Target, pyridoxamine 5'-phosphate oxidase from Aureimonas: MSEDPGPTLSERAPYLKPDDAARALARRLLGESRHAALATVTMPDGQPLATRVALSTLPSGDVVLLLSDLSEHSRALASHPRASLLVGHTAPGDGLRQPRLTLRGHVVRLVPGADEARARARYLARLPEAALYADFADFACYSLTIVDGLLNAGFARAHRLDRADLCRDPSPEMEARESAIIRHMNEDHPDSLSRIIASQRTTDQTNWRIATLDPLGFEALSDTGDLVRIDFAQAVVEPEGYRHAFVRLVKEARTKQARAKP

Starting binder, a nanobody numbered sequentially along its chain: QVQLQESGGGLVQAGGSLRLSCAASGSVSSDYFMTWYRQAPGKQREWVATMLNSRRKGYASSVEGRFTLSRDNAKNTVYLQMNSLKPEDTAVYYCNLEQTFGEYWGQGTQVTVSS

The site centers on target strands carrying R82, H106, T145 to D148 and R160, bordered by helices and loops. The binder meets it with all three CDR loops and part of its framework. The structures here are models, so every effect on binding is a prediction rather than a measurement. Each step mutates the incumbent, the best design so far.

## Step 1: T100S

Is predicted binding to the target preserved in the T100S variant?

Result: Preserved and greatly improved.

In CDR3, T100 hydrogen bonds to the backbone of target V147 and rests against D148 and D162. Serine keeps that bond and the D162 contact, gives up D148, and adds a bond to the backbone of target R163. Dropping threonine's methyl group probably lets the hydroxyl settle between the two backbone partners. T100S is carried forward.

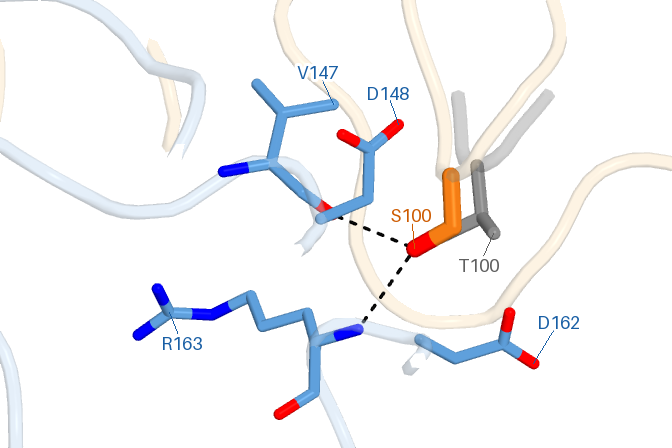
T100S beside target V147, D148, D162 and R163, with the old side chain gray, the new one orange and target residues blue. Dashes in these pictures mark polar contacts in a single prediction; the text goes by what most predictions agree on, which may be fewer bonds.

## Step 2: R56I

Does R56I render the binder less effective at binding in the model?

Result: Yes, less effective.

The incumbent's R56, in CDR2, only grazes the target around D62, S143 and T145. Isoleucine finds no lasting contact. Binder R55 also loses its salt bridge to target D115, and binder W47 shifts from A78 and S79 toward V108. A long, positive side chain may help position CDR2 near these acidic residues. The incumbent stays.

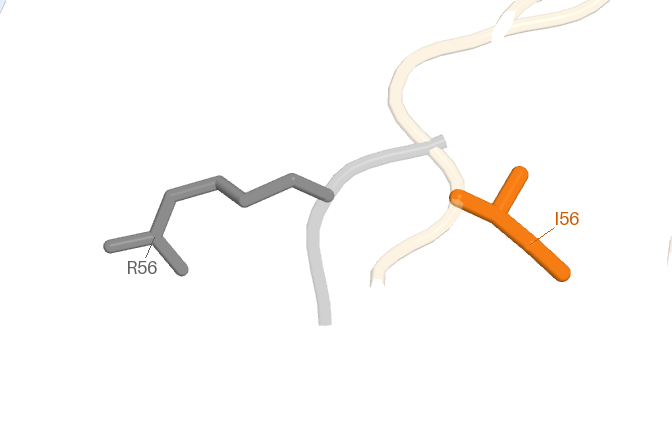
R56I, with the old binder laid onto the new pose and no target residue close enough to draw.

## Step 3: K57I

Is the K57I variant predicted to bind less well than the incumbent?

Result: No, about as well.

K57, also in CDR2, merely brushes target V108 and R109, and isoleucine makes no consistent contact. There seems to be little to lose here, and the mutation is not kept.

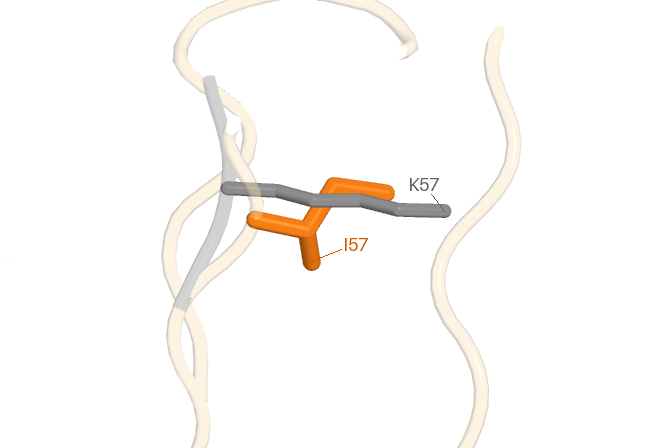
K57I, with no target residue near enough to be shown.

## Step 4: F101G+G102S

If we swap in F101G+G102S, does the modeled binder hold onto the target any differently?

Result: Yes, its grip weakens.

The ring of F101, in CDR3, lies against target D148, L150, R160 and L161. Glycine keeps the backbone hydrogen bond to D148 but loses this packing, and binder S100 loses its bonds to V147 and R163. Position 102 stays clear of the target either way. The missing ring is the likelier cause, though the pair cannot prove it. Neither mutation is kept.

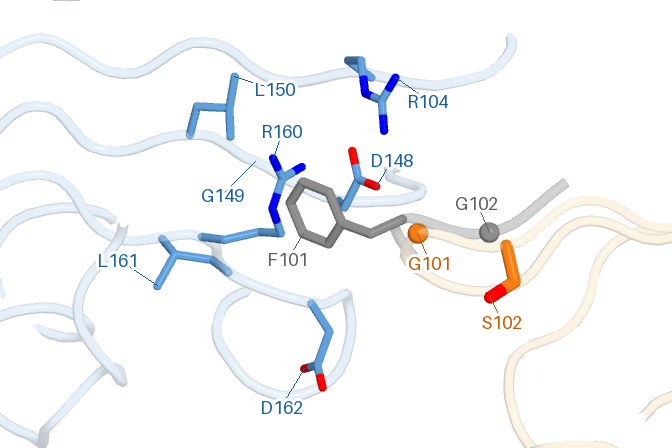
F101G+G102S near target D148, L150, R160 and L161.

## Step 5: E103Q

Hypothetically, would E103Q make the predicted binding worse or better?

Result: Neither better nor worse.

E103, in CDR3, forms a salt bridge with target R82, and glutamine replaces it with a hydrogen bond. A neutral polar partner appears sufficient, perhaps because binder E98 is also placed to pair with R82. The incumbent keeps E103.

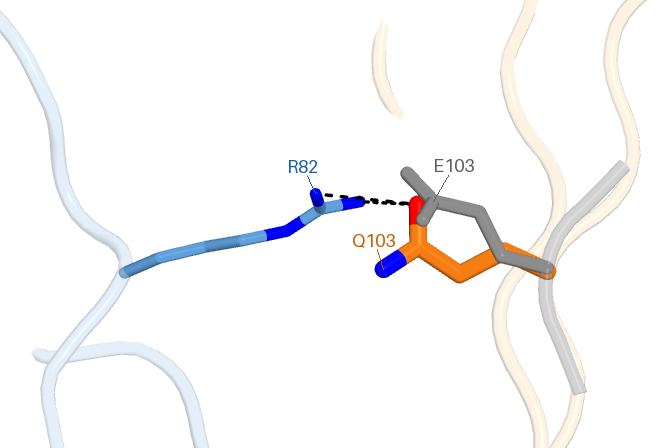
E103Q next to target R82.

## Step 6: S100G+F101L

Can you tell whether S100G+F101L improves or worsens computed binding?

Result: It worsens it greatly.

Glycine lacks the hydroxyl that serine offers to the target backbone at V147 and R163. Leucine touches D148, R160 and D162, but loses L150, L161 and the backbone bond to D148. New hydrogen bonds to target R82 and A78 evidently do not compensate. Either mutation could be responsible, and both are dropped.

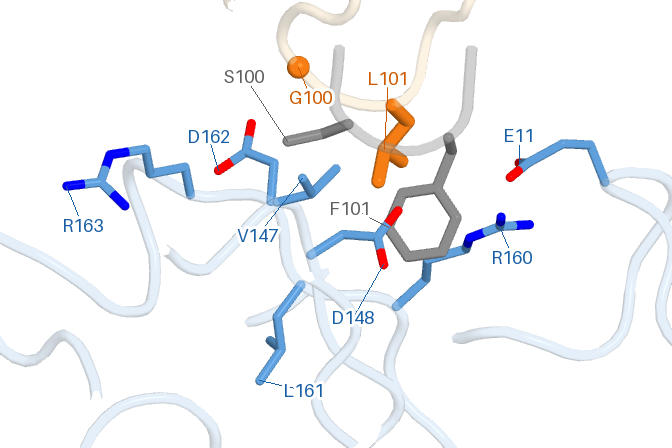
S100G+F101L among target V147, D148, R160, L161, D162 and R163.

## Step 7: R56Q+Q99L

Is modeled binding preserved with R56Q+Q99L?

Result: No, it is reduced.

Where arginine made only glancing contact, Q56 sits against target L110 and hydrogen bonds to S143. Position 99, in CDR3, skims V147 and D148 both before and after. These contacts do not explain the decline. Losing the positive charge at 56 would fit step 2, but Q99L may contribute. The incumbent stands.

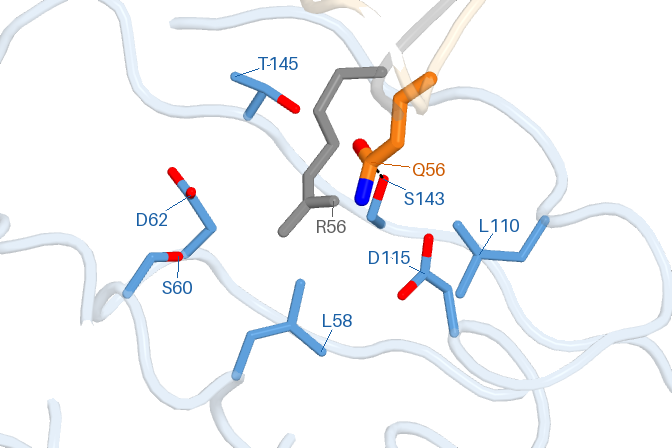
R56Q near target D62, L110, D115, S143 and T145.

## Step 8: F101G

Does F101G alone make the binder less effective, as computed?

Result: Yes, less effective.

The ring's packing disappears, and this time so does the backbone bond to target D148. Binder S100 again loses its hydrogen bonds, suggesting that the ring helps hold its neighbor in place. F101G is thus enough to produce a decline like that of step 4, and it is set aside.

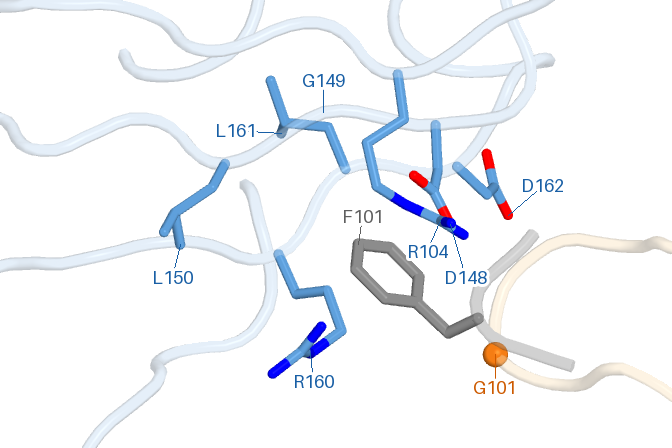
F101G facing target D148, L150, R160 and L161.

## Step 9: F101L

Is the F101L variant expected to bind less well than the incumbent?

Result: Yes, far less well.

Of phenylalanine's partners, leucine retains only target R160, and the backbone bond to D148 is gone. Hydrophobicity alone is apparently not enough. Since glycine costs less, size cannot be the whole story either: a branched side chain may fit badly where a flat ring lies comfortably. F101 stays.

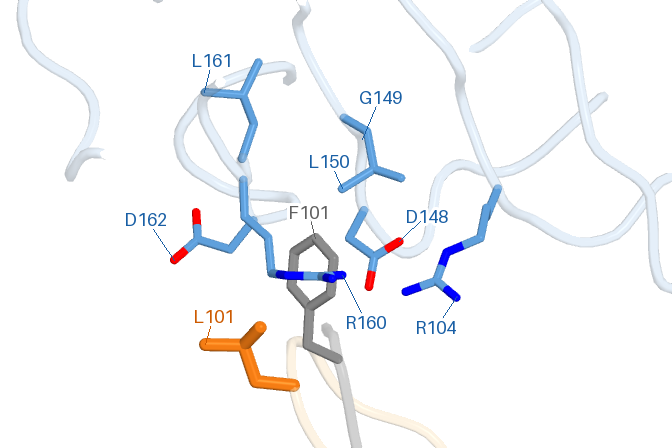
F101L beside target D148, L150, R160 and L161.

## Step 10: R56N+F101K

With R56N+F101K swapped in, does the predicted hold on the target change?

Result: Yes, it becomes much weaker.

N56 turns arginine's light touches into hydrogen bonds with target S143 and T145. K101, however, gives up the ring's packing and the D148 bond, and only grazes D162. Lysine may also be unwelcome near the positive R160. Earlier steps cast suspicion on both positions, so the blame cannot be divided. Neither mutation is kept.

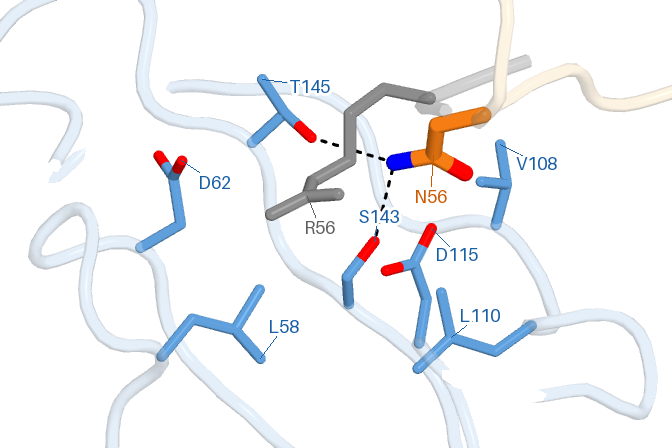
R56N near target D62, D115, S143 and T145.

## Step 11: D31Y+L52P

Would D31Y+L52P make this binder worse or better in the prediction?

Result: Better.

In CDR1, D31 forms a salt bridge with target R163. Tyrosine trades it for a hydrogen bond, still lies against R163 and also reaches T145. In CDR2, proline touches T145 just as leucine did. Nearby, binder F33 gains contact with target G105 and I146, and binder T50 with P81. Proline restricts the backbone and may help seat these neighbors, but this step cannot separate the mutations. Both are carried forward.

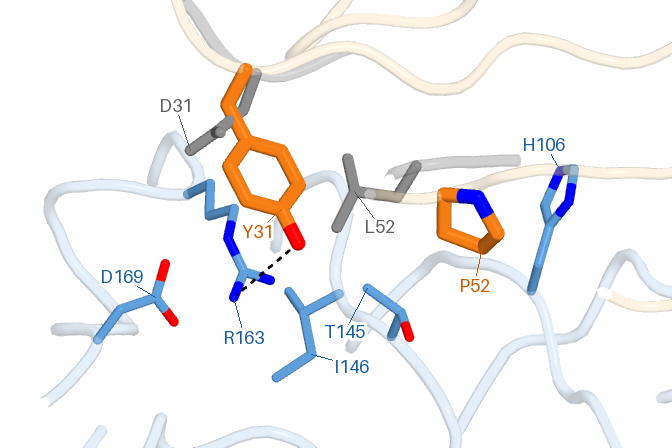
D31Y+L52P with target H106, T145, I146 and R163.

## Step 12: F101Y

Does F101Y improve or worsen the expected binding?

Result: Neither; it looks neutral.

Tyrosine keeps the backbone bond to target D148 and the packing against D148 and R160. It gives up R104, L150 and L161, while adding a hydrogen bond to the backbone of G149. That even trade supports the idea that this position needs an aromatic ring. The incumbent retains F101.

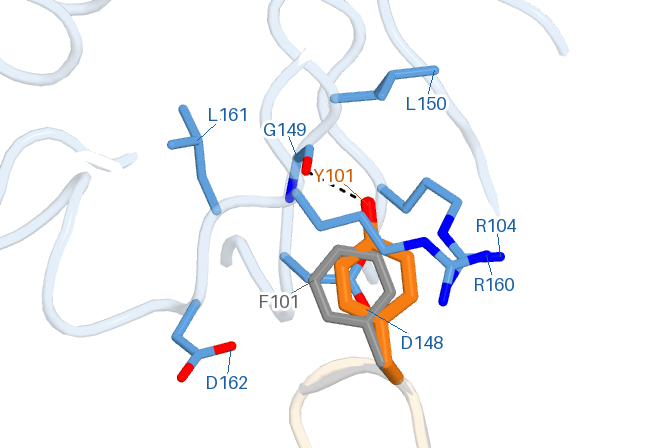
F101Y among target R104, D148, G149, L150, R160 and L161.

## Step 13: Y31Q+E103D

Is predicted binding preserved in the Y31Q+E103D variant?

Result: Yes, essentially preserved.

Q31 still touches target R163, though it loses tyrosine's hydrogen bond and the T145 contact. The shorter D103 maintains the salt bridge to target R82. Both positions seem tolerant, and the incumbent is unchanged.

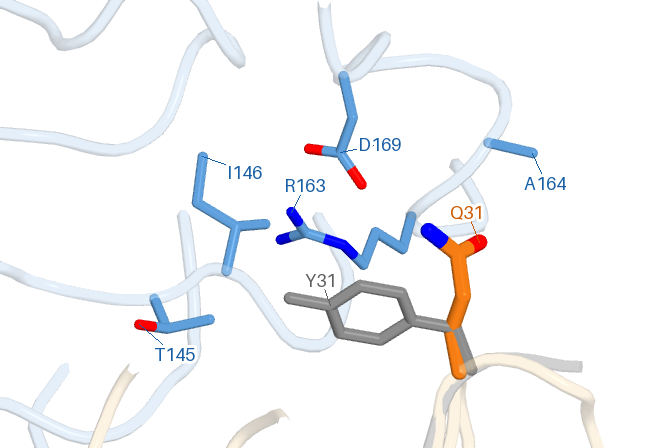
Y31Q beside target T145, I146 and R163.

## Step 14: Y31D

Does Y31D leave the modeled binder less effective?

Result: No; about equally effective.

Aspartate rests against target R163 without tyrosine's hydrogen bond or its reach to T145. This variant undoes D31Y while retaining P52, so the gain in step 11 probably comes mainly from L52P. The incumbent keeps Y31.

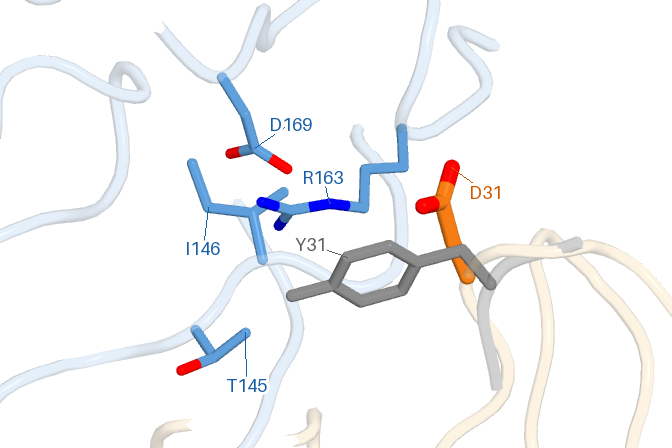
Y31D near target T145, I146 and R163.

## What this target wants

The best design overall carries D31Y+L52P+T100S. Its interface is modeled with confidence, and it is predicted to bind far better than the starting nanobody.

Final sequence: QVQLQESGGGLVQAGGSLRLSCAASGSVSSYYFMTWYRQAPGKQREWVATMPNSRRKGYASSVEGRFTLSRDNAKNTVYLQMNSLKPEDTAVYYCNLEQSFGEYWGQGTQVTVSS

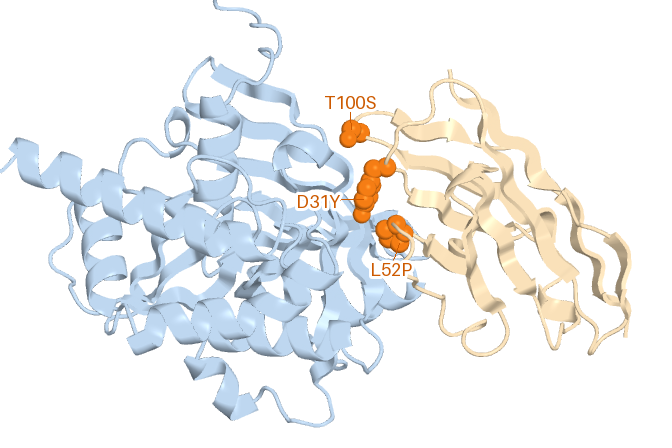
The final complex, with the target pale blue, the binder pale orange and side chains that differ from the start as orange spheres.

The predictions favor a CDR3 with serine at 100, bonding to the target backbone at V147 and R163, and an aromatic ring at 101, lying against D148 and R160. In CDR2 they favor proline at 52 and arginine at 56, which in the final model forms a salt bridge with target D115.

Binder F33, W47, T50, R55 and E98 also line the interface, but their importance is untested. There is more latitude at 31 (tyrosine, glutamine or aspartate), at 57 (lysine or isoleucine) and at 103 (glutamate, aspartate or glutamine facing target R82).

The models argue against giving up the ring at 101, especially for leucine, and against replacing R56, since every variant lacking that arginine fares worse, even those that add hydrogen bonds.